User: My target is the sigma-24 subunit of RNA polymerase, ECF subfamily, from Cytophagales, and I have a 79-residue minibinder for it.

Target sequence: MLFRRKSTFTDNDLLSVIEACRGNDVRAQRTLFRQYYSYAKSICLRYMANVDEADDVLNESFLKVFQHLGSYDSALPFKAWLRTIVVNTAISYHRKYHKLDTISATPANPAHTPPDVANTDETVVDRLSADEILSLVQQLPPVPRTVFMMHVVDGYSLREVADSLNANEATVRSHFLRARLRLQELVTMAHRSSHPQSSSRYYD

Starting binder: EEEEDEEERKKKLKKLKKILQKMQKRVIRNLVLFALYYGPDDDGDEDGSSSDSEEYQKRMNKMVELLDDAIAVIDQQLQ

Modelled complex:
Amino acid sequence: MLFRRKSTFTDNDLLSVIEACRGNDVRAQRTLFRQYYSYAKSICLRYMANVDEADDVLNESFLKVFQHLGSYDSALPFKAWLRTIVVNTAISYHRKYHKLDTISATPANPAHTPPDVANTDETVVDRLSADEILSLVQQLPPVPRTVFMMHVVDGYSLREVADSLNANEATVRSHFLRARLRLQELVTMAHRSSHPQSSSRYYD
Amino acid sequence: EEEEDEEERKKKLKKLKKILQKMQKRVIRNLVLFALYYGPDDDGDEDGSSSDSEEYQKRMNKMVELLDDAIAVIDQQLQ
């Protein structure tokens, strides 16, 4: 006989787990956390600079999930709703612990980077590894980085990014443009560093 | 013997997870480079190449999501 103490929900029925979580059933909350932990952590790691901060954001995100489950519309995919909470929590974390304005027009770093990146060098595309590209993304300031990752990797339109972040769409587009231009510069500098033979200074 | 079989299964699952994570990093790399060099310009042009570029990005974004799902399934089985 199967052990059926969980008569208020079934682990394989997401809606039953969510309903039990809304009733503050700790077993259901643990079940939901366990089922989505790896998914949420992979997202946290894309937006946070290190594992400890990713774990902090992950834990805070699930507290917010349980606090806000009453507003979850089951017609929408739960993973999409969860992802929005994780990303917003990451932004709040940066604002709280890295002294960032939320979606202000002025990020912590001044926008004094001239766009002198050679944008037609296709060899750059072929030569940088995934780890190298991702590490350069992590060098972006947190708000432009979050906007860029939401739009480019996670597929949010810039309007959806603005809605998710409760921000002006024009400001979000400005953050995206600045992230793109800065990342182009970083990629170009990394390419030059990995290919010193293009410099006349090195070996014959 | 049964403990060795379970350890061998977990080794295979961890190896598969690393492969999927590597694939996902490559998809993300390609999305980033596409956004930098091959994606839409900032002028809002809506020609036919813009439509092909949007379809490519949507397929790659979906692939990231599917890999998230697959990796999560593997992690569940490793618990």

What is the site like?

Advisor: It is mostly helical. The binder's first helix lays Ile28, Val32, Leu33, Ala35 and Leu36 against a hydrophobic surface that includes target Ile133, Leu134, Phe148, Val152 and Val153, while binder Lys25 forms a salt bridge with target Asp131. The second helix reaches a more polar area around target Tyr39, Ser42, Arg46 and Lys79. All structures and outcomes here are computed predictions, not laboratory measurements.

User: What happens with lysine in place of Tyr37 in the binder?

Advisor: This substitution is expected to enhance affinity. The tyrosine, near the end of the first helix, only grazes the target. Lysine rests against target Val125 and forms a salt bridge with Asp126, so a positive charge probably suits this acidic spot. Binder Leu36 also gains a backbone hydrogen bond to target Arg180, and binder Pro40 meets target Phe176. This candidate becomes the current lead.

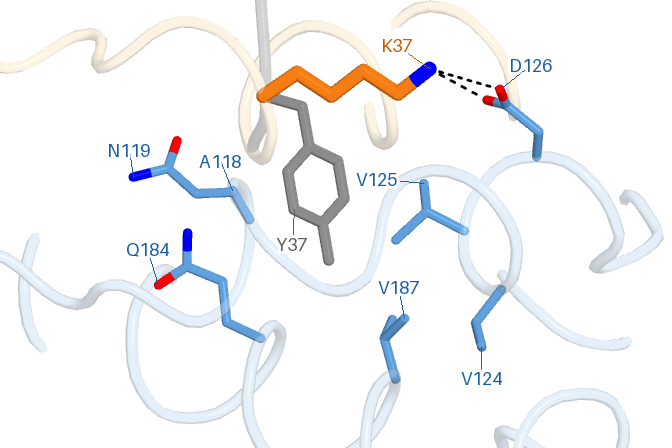
Lysine (orange) in place of binder Tyr37 (gray), with target residues in blue, including Val125, Asp126 and Gln184. These views use one predicted model apiece and draw its polar contacts as dashes; the text follows the consensus of the predictions, so the two can differ.

User: And phenylalanine in place of Asp42?

Advisor: Predicted affinity stays about the same. The aspartate, in the loop between the binder's helices, has no lasting partner. Phenylalanine reaches target Leu177, but that hydrophobic contact apparently adds too little, and the lead is unchanged.

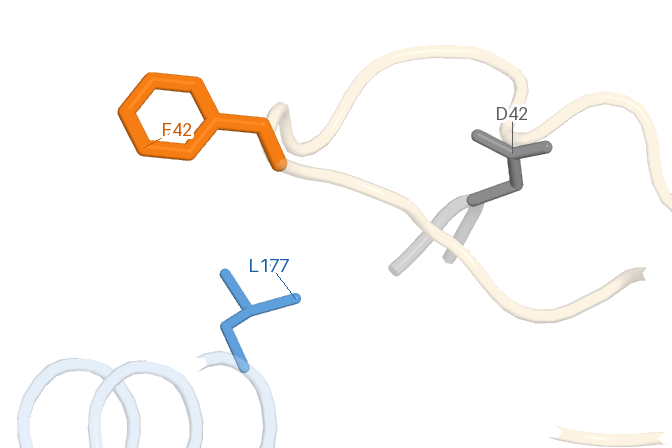
Phenylalanine in place of Asp42 near target Leu177, with the old binder laid onto the new pose.

User: What about arginine in place of Lys25, with aspartate in place of Leu36?

Advisor: The pair is predicted to be very harmful and is dropped. The candidate cannot be placed reliably on the target, so its contacts are unknown. In the lead, Lys25 pairs with target Asp131, and Leu36 nestles against target Arg180, Leu183 and Gln184. Arginine preserves a charge, whereas aspartate puts one where a hydrophobic side chain fits. That makes aspartate the likelier cause, though neither is tested alone.

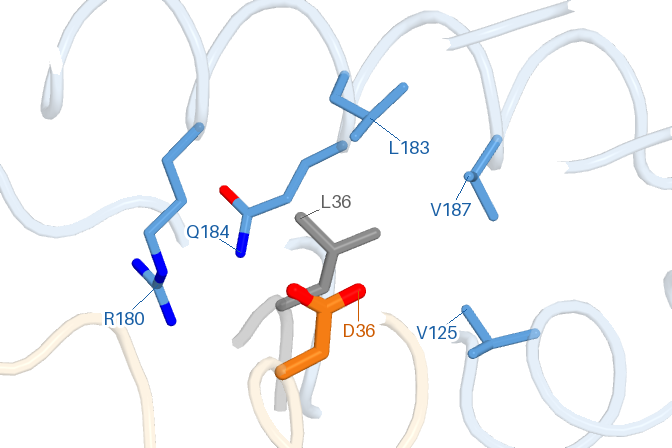
Aspartate in place of Leu36, laid onto the earlier pose, near target Arg180, Leu183 and Gln184.

User: How do valine in place of Asp43 and serine in place of Asp68 fare?

Advisor: They are predicted to be harmless, without a gain, so the lead stays. Loop position 43 makes no consistent contact either way. On the second helix, serine still touches target Tyr39 but gives up the aspartate's hydrogen bond to target Ser42 and salt bridge with Arg46, which suggests those links are dispensable.

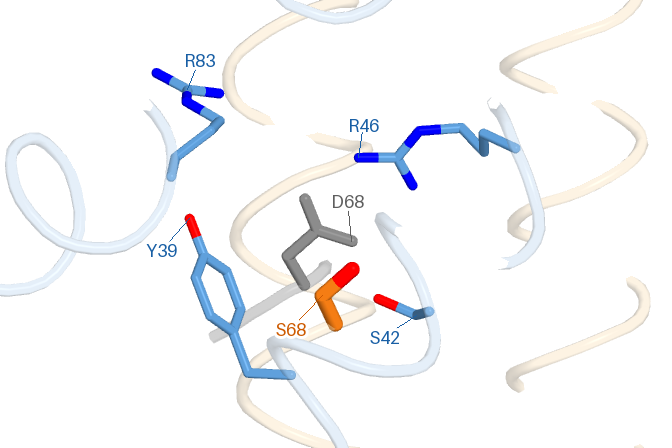
Serine in place of Asp68, with target Tyr39, Ser42 and Arg46.

User: And glutamine in place of Lys25, with tyrosine in place of Asp68?

Advisor: This candidate is expected to reduce affinity and is set aside. Glutamine stays against target Leu134 but, being neutral, loses the salt bridge with Asp131. Tyrosine lies along target Tyr39, Ser42 and Arg46, hydrogen bonding to the serine and arginine, and binder Glu65 gains a backbone hydrogen bond with target Lys79. The charge pairs lost at positions 25 and 68 may outweigh these additions, but the substitutions' effects cannot be separated.

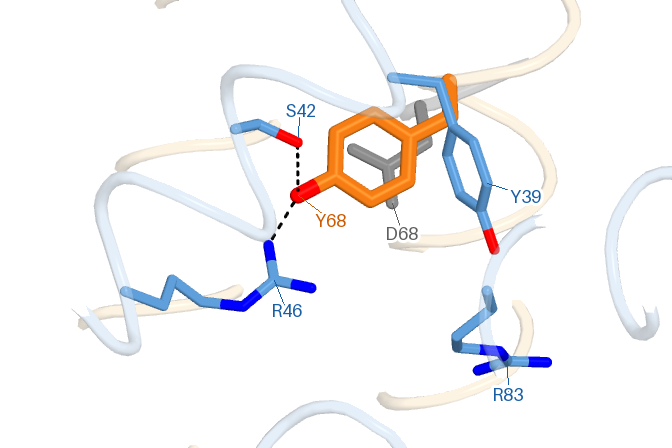
Tyrosine in place of Asp68, with target Tyr39, Ser42 and Arg46.

User: What of tyrosine in place of Lys25 and proline in place of Lys37?

Advisor: Together they are predicted to be harmful, and neither is kept. Tyrosine holds on to target Leu134 and proline touches target Gln184, but the salt bridges to target Asp131 and Asp126 disappear. Proline also lacks the backbone amide hydrogen that a helix uses, so lost charge and helix strain are both plausible causes.

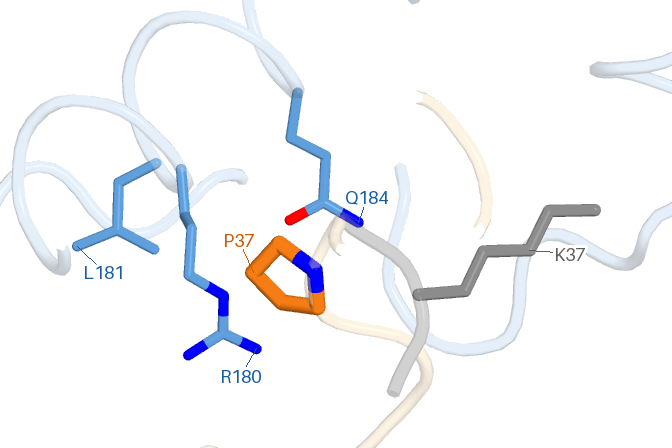
Proline in place of Lys37 near target Arg180, Leu181 and Gln184, with the old binder laid onto the new pose.

User: What about phenylalanine in place of Ile28 and aspartate in place of Gln79?

Advisor: The expected effect is reduced affinity, so the lead stands. The ring keeps the isoleucine's contacts with target Leu134 and Val153 and adds Arg46 and Ile133. However, binder Lys25 shifts from target Leu134 to Ala130, and binder Arg29 and Val32 lose target Ile133 and Val137 respectively, which hints at crowding. At the binder's tip, aspartate loses the glutamine's packing and hydrogen bond with target Arg34. Either substitution could be responsible.

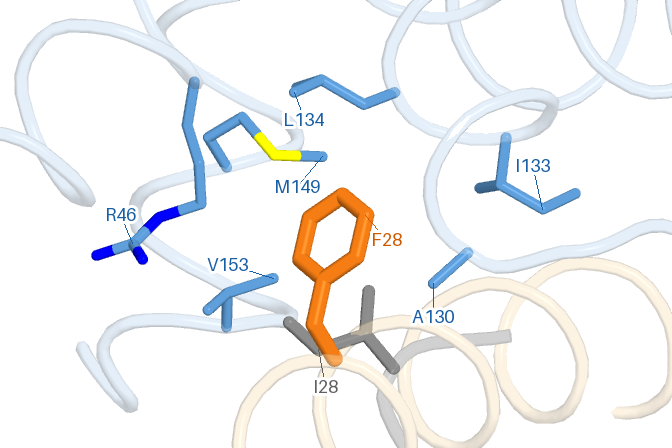
Phenylalanine in place of Ile28, with target Arg46, Ile133, Leu134 and Val153.

User: And alanine in place of Arg26, with asparagine in place of Tyr38?

Advisor: These are predicted to be neutral and are not carried forward. Before and after, position 26 only brushes target Ala130 and position 38 only brushes target Arg180, so both seem peripheral.

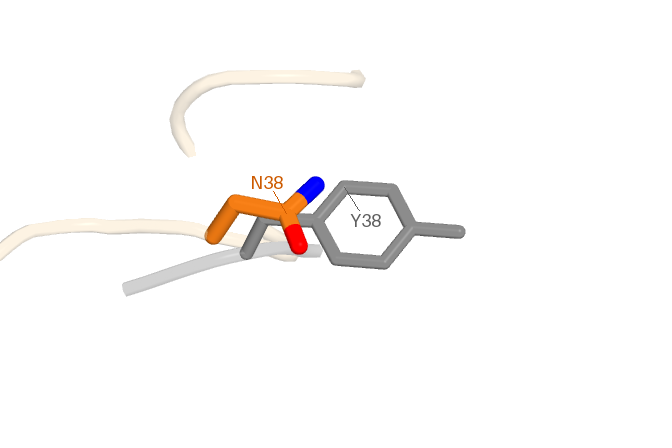
Asparagine in place of Tyr38, with no target residue close enough to draw.

User: How about tyrosine in place of Lys37 and glycine in place of Ala72?

Advisor: This pair is expected to reduce affinity, so the lead keeps its lysine and alanine. Restoring tyrosine removes the salt bridge with target Asp126 and the packing against Val125, and binder Pro40 loses target Phe176. That fits the earlier gain from lysine. Ala72 hardly reaches the target, but glycine could contribute by loosening the second helix.

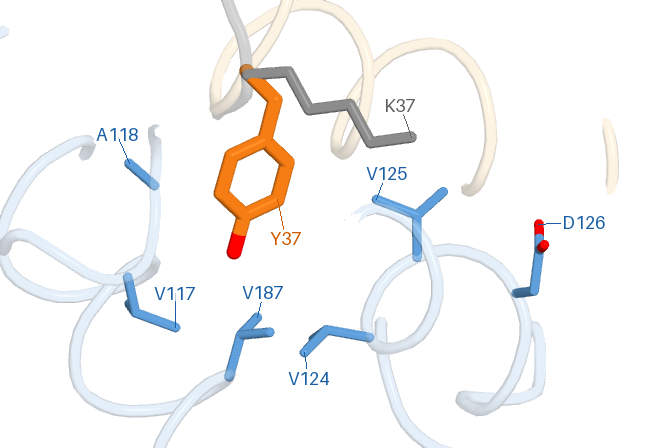
Tyrosine in place of Lys37, with target Val124, Val125, Asp126 and Val187.

User: What does proline in place of Asp41 do?

Advisor: It leaves predicted affinity essentially unchanged and is not adopted. The aspartate leans on target Leu177, while proline merely skims target His151, so the original loop contact appears to matter little.

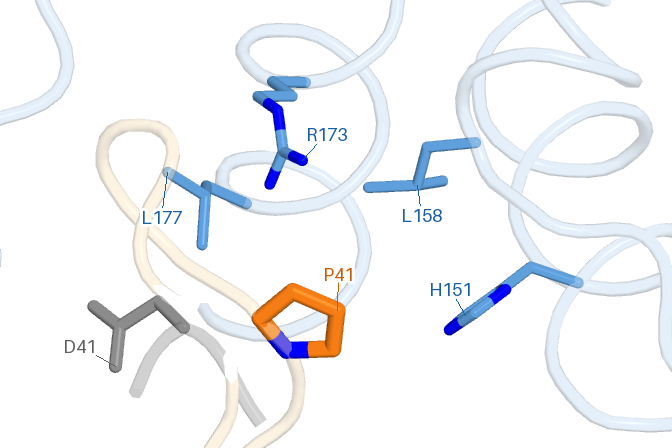
Proline in place of Asp41, with target His151, Leu158, Arg173 and Leu177.

User: And asparagine in place of Asp68?

Advisor: It is predicted to be harmless but no better, and the lead stays. Asparagine keeps the hydrogen bond to target Ser42 while losing the contact with Tyr39 and the salt bridge with Arg46. As with serine, the implication is that position 68 needs no negative charge.

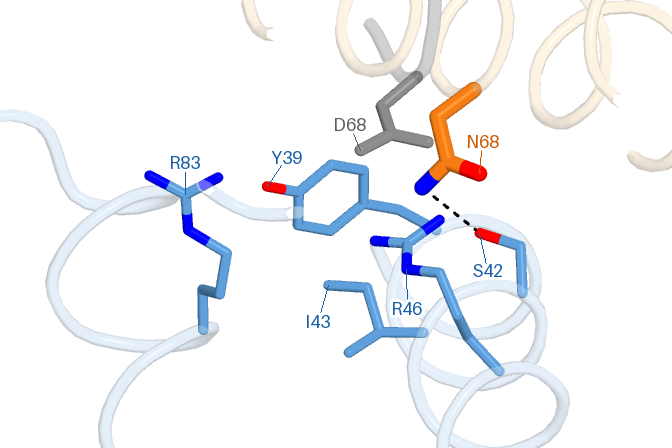
Asparagine in place of Asp68, with target Tyr39, Ser42 and Arg46.

User: What about phenylalanine in place of Asp42, with isoleucine in place of Ala72?

Advisor: The combination is predicted to be helpful. Where the aspartate has no stable partner, phenylalanine settles among target Leu158, Arg173, Phe176 and Leu177. Isoleucine extends beyond the alanine to meet target Tyr36, Tyr39 and Lys79. Elsewhere, binder Lys17 and Gly39 gain hydrogen bonds to target Ser38 and Arg180 respectively, while some contacts lapse, including binder Ile28 with target Leu134.

Burying more hydrophobic surface is a likely explanation. Since phenylalanine alone makes no difference, the gain seems to need isoleucine, either by itself or together with the ring. This candidate is now the current lead, carrying Lys37, Phe42 and Ile72.

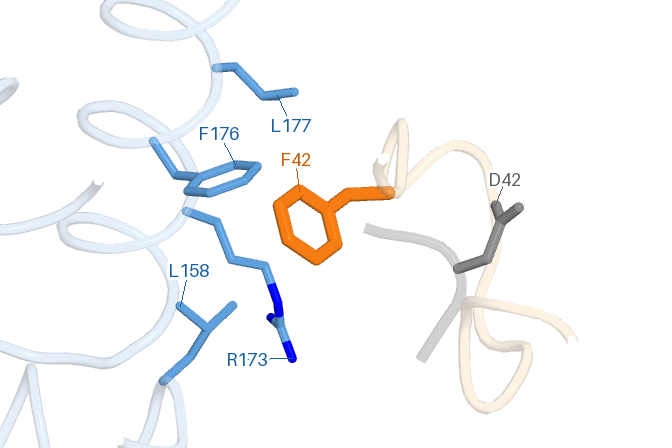
Phenylalanine in place of Asp42 near target Leu158, Arg173, Phe176 and Leu177, with the old binder laid onto the new pose.

User: How does valine in place of Ala35 compare with that lead?

Advisor: No real change in affinity is expected, so alanine stays. Both residues touch target Phe148 and Val152 and make a backbone hydrogen bond to Arg180. The extra bulk finds no new partner, and binder Ile28 loses a contact with target Arg46.

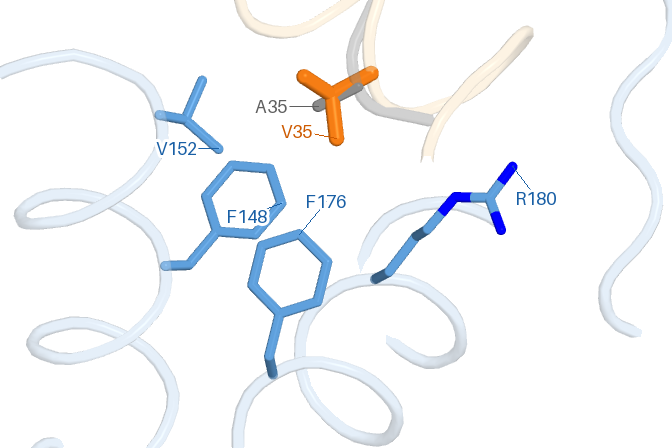
Valine in place of Ala35, with target Phe148, Val152 and Arg180.

User: And lysine in place of Arg26, with arginine in place of Lys37?

Advisor: This candidate is predicted to be neutral and does not replace the lead. Position 26 remains at the fringe, near target Ala130. In the current lead, Lys37 pairs with target Glu122 rather than Asp126, and arginine keeps that salt bridge while lying against the glutamate. Either positive side chain seems to serve.

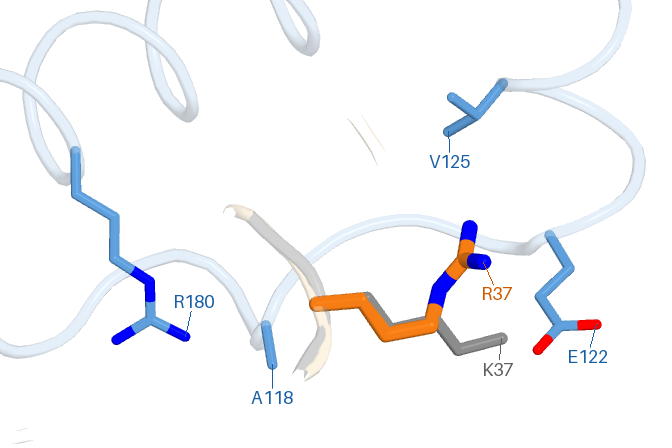
Arginine in place of Lys37, with target Glu122, Val125 and Arg180.

User: What happens with valine in place of Pro40?

Advisor: Modelled affinity is about level, and proline is retained. The proline rests on target Phe176, whereas valine has no persistent contact. Binder Phe42 also covers that ring, which may explain the tolerance.

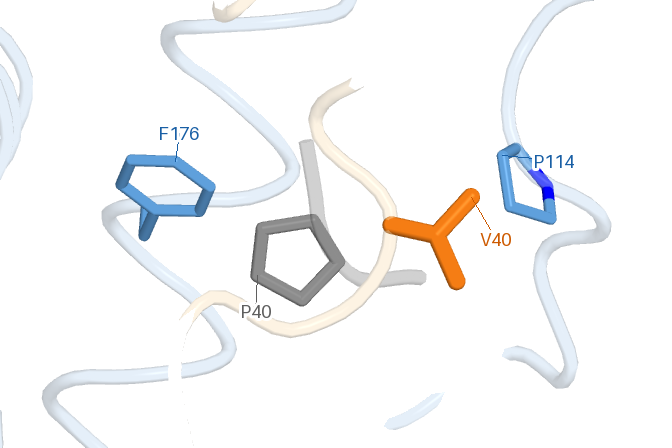
Valine in place of Pro40, with target Pro114 and Phe176.

User: How about arginine in place of Tyr38?

Advisor: It is predicted to be harmless, with no advantage over the lead. The tyrosine sits just within reach of target Glu122 and Arg180, and the new residue makes a backbone hydrogen bond to Arg180. Binder Leu36 loses its own bond to that residue, and binder Pro40 and Phe42 lose target Phe176 and Leu177 respectively, so gains and losses may cancel. Tyrosine stays.

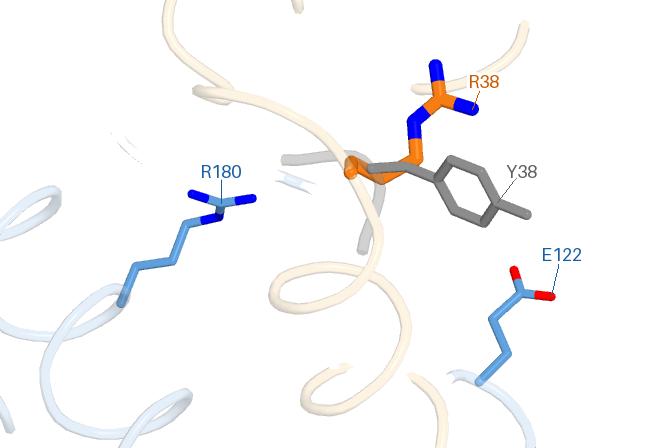
Arginine in place of Tyr38, with target Glu122 and Arg180.

User: And leucine in place of Val32?

Advisor: It is expected to leave affinity much as it is, and is not kept. Valine touches target Ile133 and Phe148, and leucine adds target Leu134, Val137, Met149 and Val153. Binder Arg29 gains target Ser129, but binder Leu36 loses packing against target Phe148 and Arg180, and binder Ile28 loses target Arg46. The larger side chain may simply take its contacts at its neighbors' expense.

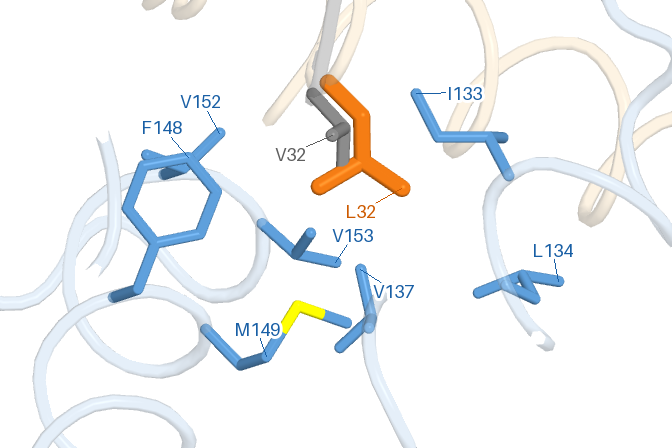
Leucine in place of Val32, with target Ile133, Val137, Phe148 and Met149.

User: Which design is best overall?

Advisor: It is the candidate with lysine in place of Tyr37, phenylalanine in place of Asp42 and isoleucine in place of Ala72. It is predicted to bind better than the starting design, and its interface is modelled with confidence.

Its sequence: EEEEDEEERKKKLKKLKKILQKMQKRVIRNLVLFALKYGPDFDGDEDGSSSDSEEYQKRMNKMVELLDDAIIVIDQQLQ

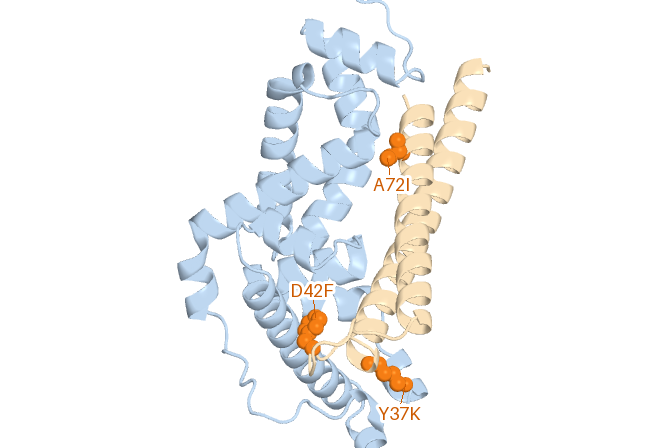
The whole final complex, with the target pale blue, the binder pale orange and the side chains that differ from the start as orange spheres.

User: What does this target want from a binder?

Advisor: The predictions favor a hydrophobic face on the first helix, with Ile28, Val32, Leu33, Ala35 and Leu36 covering the area around target Ile133, Phe148 and Val153. Slightly larger side chains at 32 or 35 are tolerated but add nothing. Positive residues flank that face: Lys25 by target Asp131, Arg29 by target Asp126, and lysine or arginine at 37 by target Glu122. Of these, only Lys37 has its benefit isolated.

They also favor isoleucine at 72, against target Tyr36 and Tyr39, combined with phenylalanine at 42, against target Phe176 and Leu177. Binder Gln57 and Asn61 bond to the target's backbone and Asp69 pairs with target Lys79, though their importance is untested. Binder positions 26, 38, 40, 41 and 43 accept the replacements tried, and 68 accepts small neutral polar residues.

The predictions argue most strongly against aspartate at 36, and also against removing the positive charge at 25 or 37. An aromatic ring at 28 or 68, proline at 37, glycine at 72 and aspartate at 79 are suspect too, and arginine at 25 is not cleared. Each warning is an inference from paired substitutions.